# Substitutions in a nanobody directed at gamma-glutamylcyclotransferase

The target is gamma-glutamylcyclotransferase.

Target sequence: MKPQDIISGKSSLWIFGYGSLVWKPDFKYKRSEVGHIKGYKRRFWHGDNFHRGSDELPGRVVTLIEDDDAATWGVAFEVSGSQVEESLKYLNVRETVCGGYVTKMVDFFPDGENEPPVSALVYIATSDNTLYLGPASPEEIGAQIAMCRGKTGHNLEYLVRLAEFMRNSCPHVEDRHLFSIEAAALTVVSYLLAAQ

Starting nanobody, numbered sequentially rather than by an antibody scheme: QVQLQESGGGLVQAGGSLRLSCTTSGFLSSGYLLSWFRQAPGEEREFVGRILRYGSDTRYADSVKGRFTISRDNAKNTFYLQMNSLKTEDTAVYYCAAVDLSTMKAYWGQGTQVTVSS

Predicted structure:
């Protein structure tokens, strides 16, 4: 499904963020809701050679992997009117590599009391993306994150901001993958400081 | 500019307790990793423990687990090291440190002496 097909049928759209969008959406929106999608797990298996790393030392950022038993918590953003086209233009720039991202419509379940589910657009980096790094242990991913910096900043900021979102907005949710990586990365930082 | 100052060091008998404080100022908007380190004479600096400024996640060196506890009071811009069941090998200069997680810049206190006598 291409994003422009959605515009022709609707005057508003929900967009689901599960990585940097949870704290840095960088587009205008009407409102936002914390909640989850089902059937996907969040994994630091995608590389970043610009924002959070370099060509020589790519950083680690998240993508979604299909898993019928999993859920991913994040933020959905409602965009309407001119915001629909503007947000899609911004997000589509991120797909500069042909075949690197897919878009899907998924059910989003708000965390709020008595809020019905809504259909939300999600962007997913696929394993055939040239920046896909694939699975690695929390220790390997954490060490990589502790060492990488890109144009937007250090890869550790990305990790910690996402972990802070989960602790503050989703305190009832366990994300073992995320928090194991955070613990590993912060341990590397602590021992590097000791060697100073 | 970020500044850290330790206090609460001193002389204590083995088996006793002591609480160190690290008063902080000048933190910018980003998250910080708050840590305690120690260095005995002739030894390399040793990691003791850490806590995130706006979190509850803590981690300790094996040599102090179960005896030392880190906590924070953000209203007072202070974080603490509670040291219980002290041993003579805990004798060291104790340093607090903060790392700005967006820049990886580290800031250090000047150190406070802890001496554990038998």
């Amino acid at each position: 499904m291409k994003p422009q097909d959605i515009i022709s049928g609707k005057s508003s759209l929900w967009i689901f963020g599960y990585g940097s969008l949870v704290w840095k959406p960088d587009f205008k929106y009407k409102r936002s809701e914390v909640g989850h999608i089902k059937g996907y797990k969040r994994r630091f298996w995608h590389g970043d050679n610009f924002h959070r790393g370099s060509d020589e030392l790519p950083g680690r950022v998240v993508t979604l992997i299909e898993d019928d038993d999993a859920a991913t918590w994040g933020v959905a953003f409602e965009v309407s009117g001119s915001q629909v086209e503007e947000s899609l233009k911004y997000l589509n720039v991120r797909e500069t590599v042909c075949g690197g991202y897919v878009t899907k419509m998924v059910d989003f379940f708000p965390d709020g009391e008595n809020e019905p589910p809504v259909s939300a657009l999600v962007y997913i980096a696929t394993s055939d993306n040239t920046l896909y790094l694939g699975p690695a242990s929390p220790e390997e991913i954490g060490a990589q994150i502790a060492m990488c910096r890109g144009k937007t900043g250090h890869n550790l900021e990305y990790l910690v901001r996402l972990a802070e979102f989960m602790r503050n907005s989703c305190p009832h949710v366990e994300d073992r993958h995320l928090f194991s990586i955070e613990a590993a990365a912060l341990t590397v930082v602590s021992y590097l400081l000791a060697a100073q | 500019q970020v500044q850290l100052q330790e206090s609460g060091g001193g002389l204590v008998q083995a088996g006793g307790s002591l609480r160190l404080s690290c008063t902080t100022s000048g933190f910018l908007s980003s998250g910080y990793l708050l840590s305690w380190f120690r260095q005995a004479p002739g030894e390399e600096r040793e990691f003791v423990g850490r806590i995130l400024r706006y979190g509850s996640d803590t981690r300790y060196a094996d040599s102090v687990k179960g005896r030392f506890t880190i906590s924070r009071d953000n209203a007072k811009n202070t974080f603490y090291l509670q040291m219980n069941s002290l041993k003579t090998e805990d004798t060291a200069v104790y340093y607090c440190a903060a790392v700005d997680l967006s820049t990886m810049k580290a800031y250090w206190g000047q150190g406070t002496q802890v001496t554990v006598s038998s």

All structures and binding outcomes described here are computed predictions, not measurements.

## Trial 1: p.Val99Gly

With p.Val99Gly in CDR3, predicted binding weakens relative to the starting design. Binder Val99 rests against Leu193 on a target helix, whereas the glycine variant cannot be placed reliably on the target. Losing that side-chain contact and loosening the loop are both plausible causes. Valine stays.

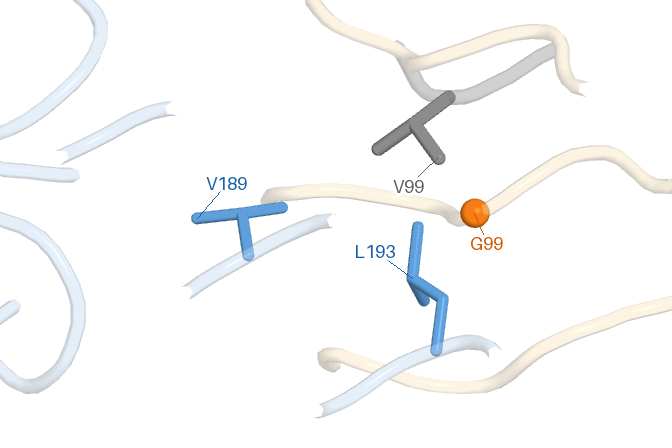
The p.Val99Gly site with target Val189 and Leu193, showing the old side chain in gray, the new in orange and target residues in blue. Dashes in these pictures mark polar contacts in a single prediction; the text goes by what most predictions agree on, which may be fewer bonds.

## Trial 2: p.Val99Phe

The substitution p.Val99Phe amounts to a downgrade in predicted binding. Valine's contact with target Leu193 again gives way to an uncertain binding arrangement. Hydrophobicity alone therefore seems insufficient here, perhaps because a rigid aromatic ring fits the space poorly. The starting design remains the current lead.

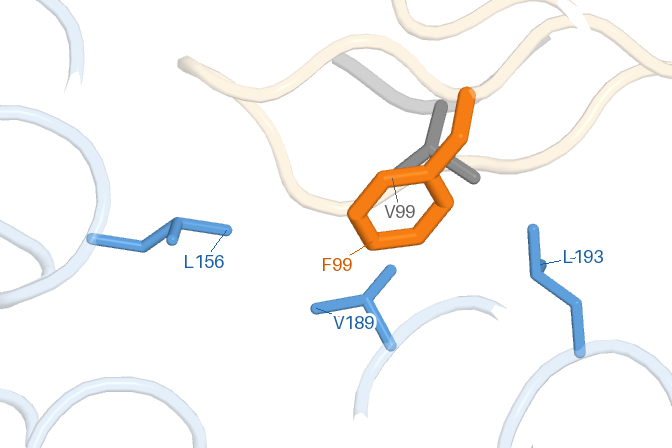
The p.Val99Phe site with target Leu156, Val189 and Leu193.

## Trial 3: p.Met104His

The binder carrying p.Met104His is predicted to be weaker than the current lead. In CDR3, Met104 lies against target His154, in a loop, and Val189, in a helix. The variant yields no dependable complex, possibly because a polar ring is a poor replacement for a pliable nonpolar chain. It is set aside.

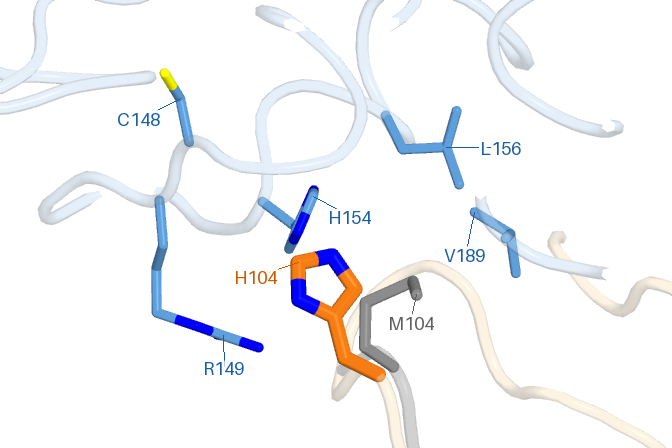
The p.Met104His variant overlaid on the earlier design's pose, with target Cys148, Arg149, His154, Leu156 and Val189.

## Trial 4: p.Tyr54Ser

With p.Tyr54Ser in CDR2, predicted binding improves on the current lead. Tyrosine makes no lasting contact with the target, while serine just grazes target Glu164. A small hydroxyl-bearing residue may sit more easily beside this carboxylate, although so faint a contact does not fully explain the gain. Ser54 is carried forward.

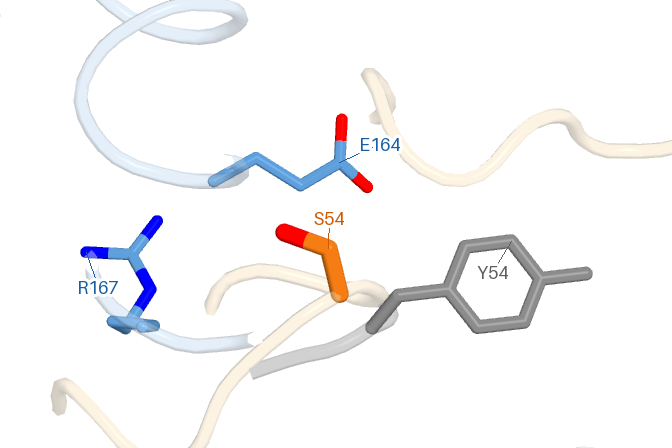
The p.Tyr54Ser site with target Glu164 and Arg167.

## Trial 5: p.Ser102Thr

In CDR3, p.Ser102Thr can be regarded as roughly neutral for predicted binding. Binder Ser102 leans on target Glu157 and shares a backbone-to-backbone hydrogen bond with target His154. Threonine keeps the packing but loses the bond, which suggests that the bond is dispensable here. The current lead retains serine.

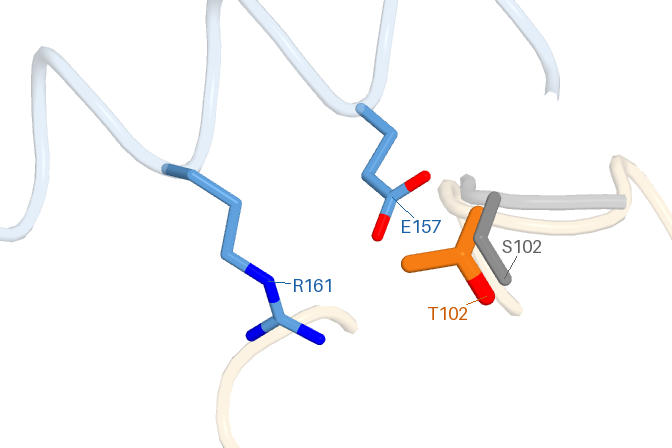
The p.Ser102Thr site with target Glu157 and Arg161.

## Trial 6: p.Leu101Asn/p.Ser102Gln

The binder with p.Leu101Asn/p.Ser102Gln is modelled as far weaker than the current lead. Beforehand, binder Leu101 meets target Val160, and binder Ser102 engages target His154 and Glu157; afterwards, no trustworthy placement emerges. Putting an amide against a nonpolar helical surface may be costly, but the two effects cannot be separated. Neither substitution is kept.

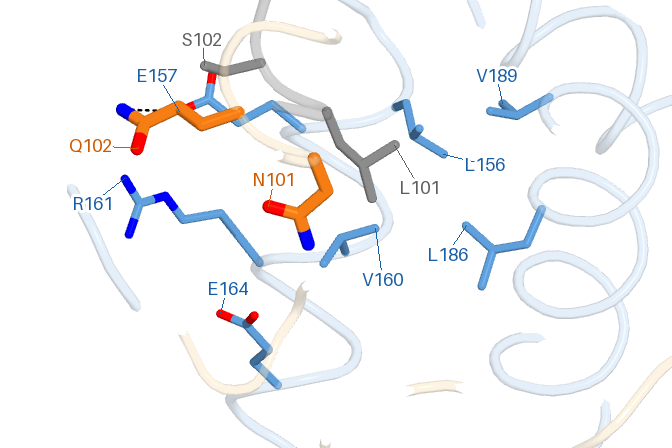
The p.Leu101Asn/p.Ser102Gln sites with target Leu156, Glu157, Val160, Arg161, Glu164, Leu186 and Val189.

## Trial 7: p.Asp57Leu

With p.Asp57Leu in CDR2, predicted binding falls far below that of the current lead. Binder Asp57 sits near target Glu182, another negative charge. Leucine removes that repulsion, yet leaves the complex poorly defined. The site may need a polar side chain, given the charged target residues around it. Aspartate remains.

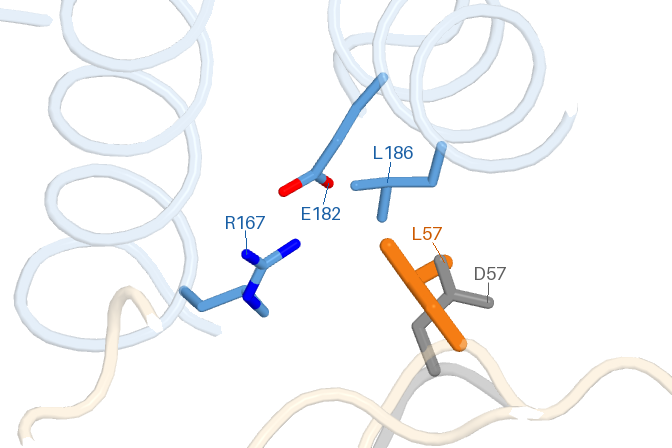
The p.Asp57Leu site with target Arg167, Glu182 and Leu186.

## Trial 8: p.Gly31Leu/p.Val99Glu

The pair p.Gly31Leu/p.Val99Glu represents a large upgrade in predicted binding. Position 31, in CDR1, has no persistent target contact before or after. Binder Glu99 only brushes target Val189 and Leu193, whereas valine packs against the latter.

These local contacts do not explain the gain, which may reflect a shift across the interface. Binder Tyr32 now meets target Val160, and binder Arg53 forms a salt bridge with target Glu164 while approaching the like-charged Arg161. Binder Ser102 releases target His154 and Glu157, and binder Met104 leaves target Val189. Both substitutions are carried forward, with neither credited alone.

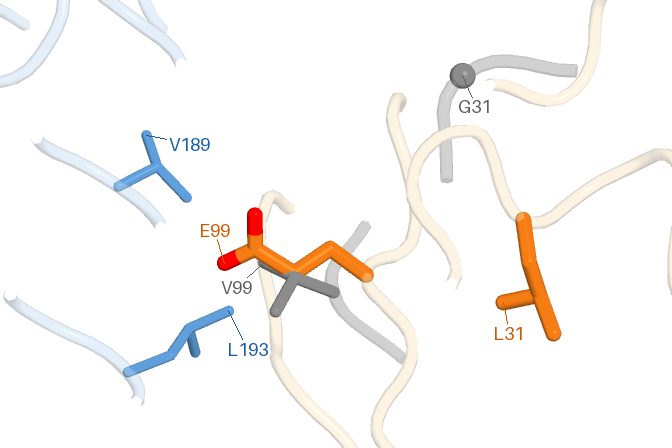
The p.Gly31Leu/p.Val99Glu substitutions with target Val189 and Leu193.

## Trial 9: p.Arg50Lys/p.Glu99Asp

A binder bearing p.Arg50Lys/p.Glu99Asp is expected to be far weaker than the current lead. Arg50, in CDR2, lies against target Leu186, and binder Glu99 lightly touches target Val189 and Leu193. The variant preserves both charges but has no credible bound position. Side-chain length or shape thus appears to matter at one or both sites, and the pair is dropped.

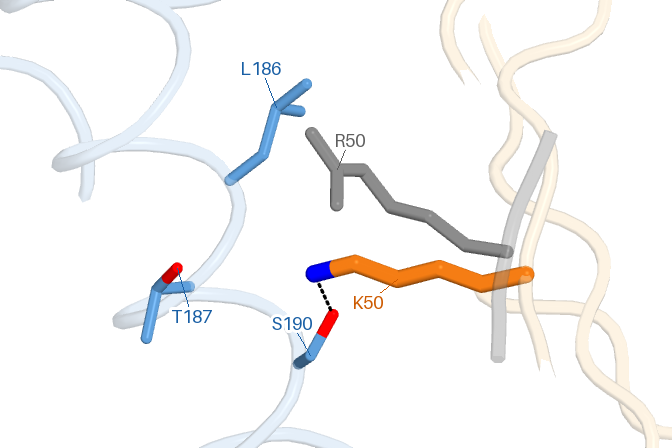
The p.Arg50Lys site with target Leu186, Thr187 and Ser190.

## Trial 10: p.Leu52Trp/p.Leu101Ile

With p.Leu52Trp/p.Leu101Ile, computed binding weakens sharply relative to the current lead. In CDR2, Trp52 keeps leucine's contact with target Leu186, reaches Val160 and hydrogen-bonds to Glu182. In CDR3, Ile101 retains target Val160 but exchanges Glu157 and Arg161 for Leu156.

Elsewhere, binder Asp57 loses a salt bridge to target Arg167, and binder Arg53 now approaches that arginine instead of target Arg161. Binder Tyr32 leaves target Val160, although binder Met104 regains target Val189. The bulkier ring, the altered branching or both may displace useful neighbours. Neither is retained.

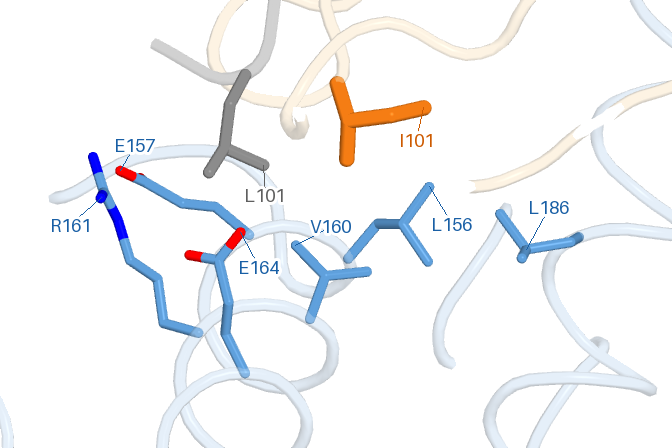
The p.Leu101Ile site with target Leu156, Glu157, Val160, Arg161, Glu164 and Leu186.

## Trial 11: p.Met104Leu

The substitution p.Met104Leu counts as an upgrade in predicted binding. Methionine contacts target His154 and Leu156, while leucine keeps only His154. Meanwhile, binder Leu31 settles onto the target helix bearing Glu157, Val160 and Arg161, and binder Tyr32 leaves Val160. Binder Arg53 loses both its salt bridge to target Glu164 and its unfavourable proximity to target Arg161. The benefit may therefore come indirectly, through repacking. Leu104 joins the current lead.

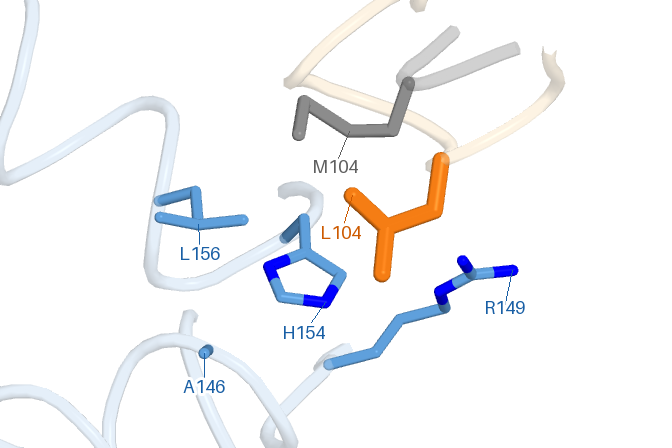
The p.Met104Leu site with target Ala146, Arg149, His154 and Leu156.

## Trial 12: p.Arg50Met/p.Leu104Ile

The binder with p.Arg50Met/p.Leu104Ile is predicted to be much weaker than the current lead. Its Met50 retains target Leu186 and adds Ser190, and its Ile104 still meets target His154. Binder Arg59 gains packing against target Ala183 and Leu186, while binder Ser102 loses target Glu157. These contacts do not account for so large a decline. Both substitutions are discarded.

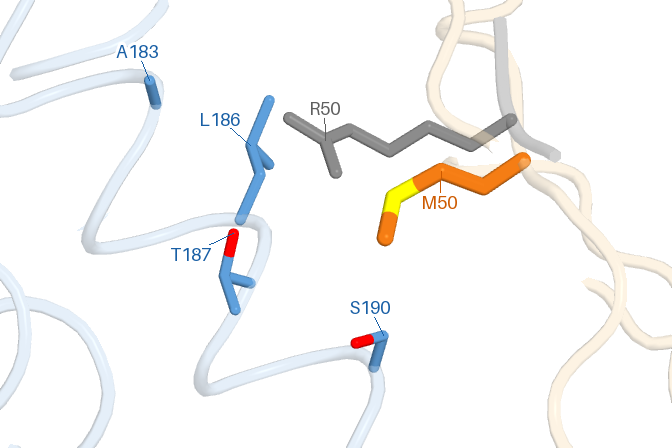
The p.Arg50Met site with target Ala183, Leu186, Thr187 and Ser190.

## Trial 13: p.Leu104Ser

With p.Leu104Ser, modelled binding weakens relative to the current lead. Serine replaces packing against target His154 with a hydrogen bond, and binder Glu99 no longer rests on target Leu193. Together with the histidine variant, this suggests that position 104 benefits more from nonpolar contact than from a polar group. Leucine stays.

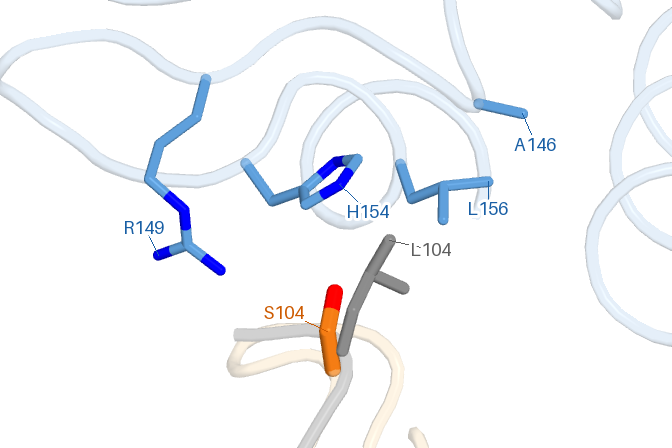
The p.Leu104Ser site with target Ala146, Arg149, His154 and Leu156.

## Trial 14: p.Arg50His/p.Asp57Asn

The CDR2 pair p.Arg50His/p.Asp57Asn is an upgrade in predicted binding. Binder His50 preserves the contact with target Leu186 and adds a hydrogen bond to Ser190. Binder Asn57 hydrogen-bonds to target Glu182 and packs against both Glu182 and Leu186, so a neutral amide replaces a like-charge encounter while keeping the site polar.

Binder Ser56 and Arg59 also gain packing against target Arg167 and Thr187, respectively. Better polar complementarity along the helix is a reasonable explanation, although neither substitution is tested alone. Both are carried forward.

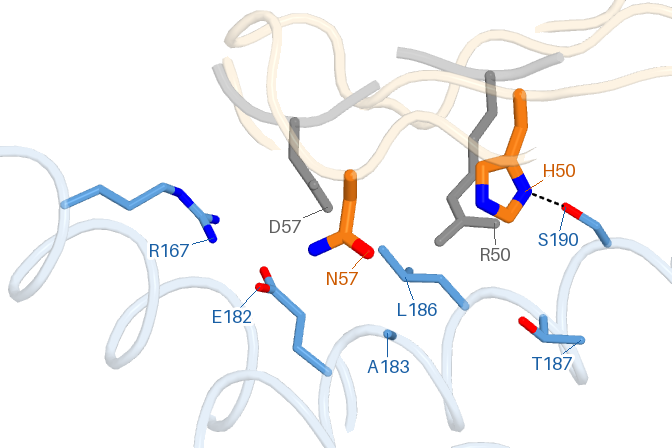
The p.Arg50His/p.Asp57Asn sites with target Arg167, Glu182, Ala183, Leu186, Thr187 and Ser190.

## Trial 15: p.Leu52Phe

The binder carrying p.Leu52Phe is computed to be far weaker than the current lead. Phenylalanine keeps target Leu186 and extends to Val160 and Glu164. Binder Leu101 also gains target Val160, and the hydrogen bond to target Glu164 passes from binder Ser54 to Ser56.

However, binder Leu33 loses target Leu186, and binder His50 loses its bond to target Ser190. As may be true of tryptophan, the ring seems to win contacts at its neighbours' expense. Leucine is retained.

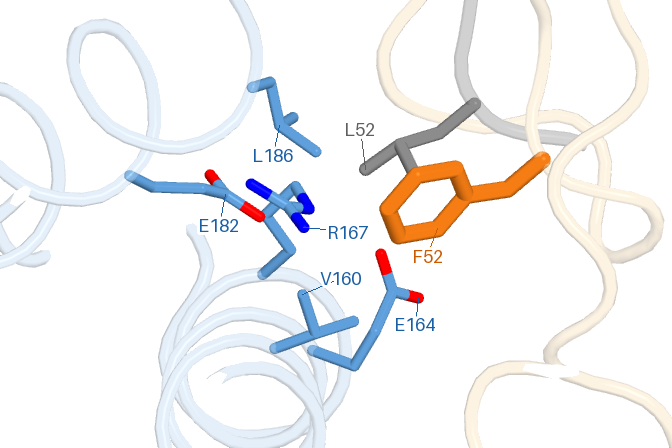
The p.Leu52Phe site with target Val160, Glu164, Arg167, Glu182 and Leu186.

## Trial 16: p.Thr103Ser

In CDR3, p.Thr103Ser is essentially neutral for predicted binding. Both residues hydrogen-bond to Arg149, in a target loop, through their backbone, which probably explains why threonine's methyl group matters little. The current lead keeps threonine.

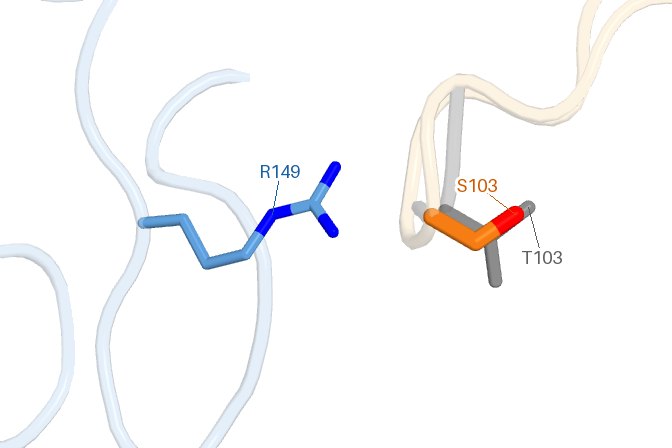
The p.Thr103Ser site with target Arg149.

## The resulting design and what the predictions favour

The best design is that of trial 14, carrying p.Gly31Leu/p.Arg50His/p.Tyr54Ser/p.Asp57Asn/p.Val99Glu/p.Met104Leu. Its predicted binding is far better than that of the starting nanobody, and its interface is modelled with confidence.

Final sequence: QVQLQESGGGLVQAGGSLRLSCTTSGFLSSLYLLSWFRQAPGEEREFVGHILRSGSNTRYADSVKGRFTISRDNAKNTFYLQMNSLKTEDTAVYYCAAEDLSTLKAYWGQGTQVTVSS

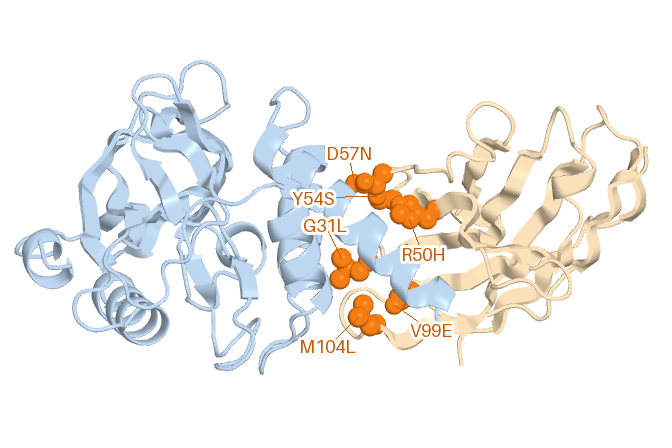
The whole final complex, with the target in pale blue, the binder in pale orange and side chains that differ from the start as orange spheres.

The predictions favour nonpolar coverage of the target's helical stretch from Leu186 to Ala194, supplied by binder Leu33, Leu52 and Leu101 and by framework Phe37, Phe47 and Trp108. Binder Glu99 also rests on target Leu193, although its benefit is seen only together with Leu31. On the neighbouring surface, binder Leu31 covers target Glu157, Val160 and Arg161, binder Leu101 reaches target Leu156, and binder Leu104 meets target His154.

Around this core, the favoured side chains are polar and mostly neutral. Binder His50, Ser54, Ser56, Asn57 and Arg59 hydrogen-bond to target Ser190, Glu164, Arg167, Glu182 and Thr187, respectively. Serine and threonine serve about equally at binder positions 102 and 103.

Single substitutions argue against glycine or phenylalanine at binder position 99, histidine or serine at 104, leucine at 57 and phenylalanine at 52. Lys50, Met50, Trp52, Asp99, Asn101, Ile101, Gln102 and Ile104 fare poorly in the binder but appear only in pairs, so their individual effects remain uncertain. Overall, the predictions favour side chains that fit without disturbing their neighbours over those that simply reach more of the target.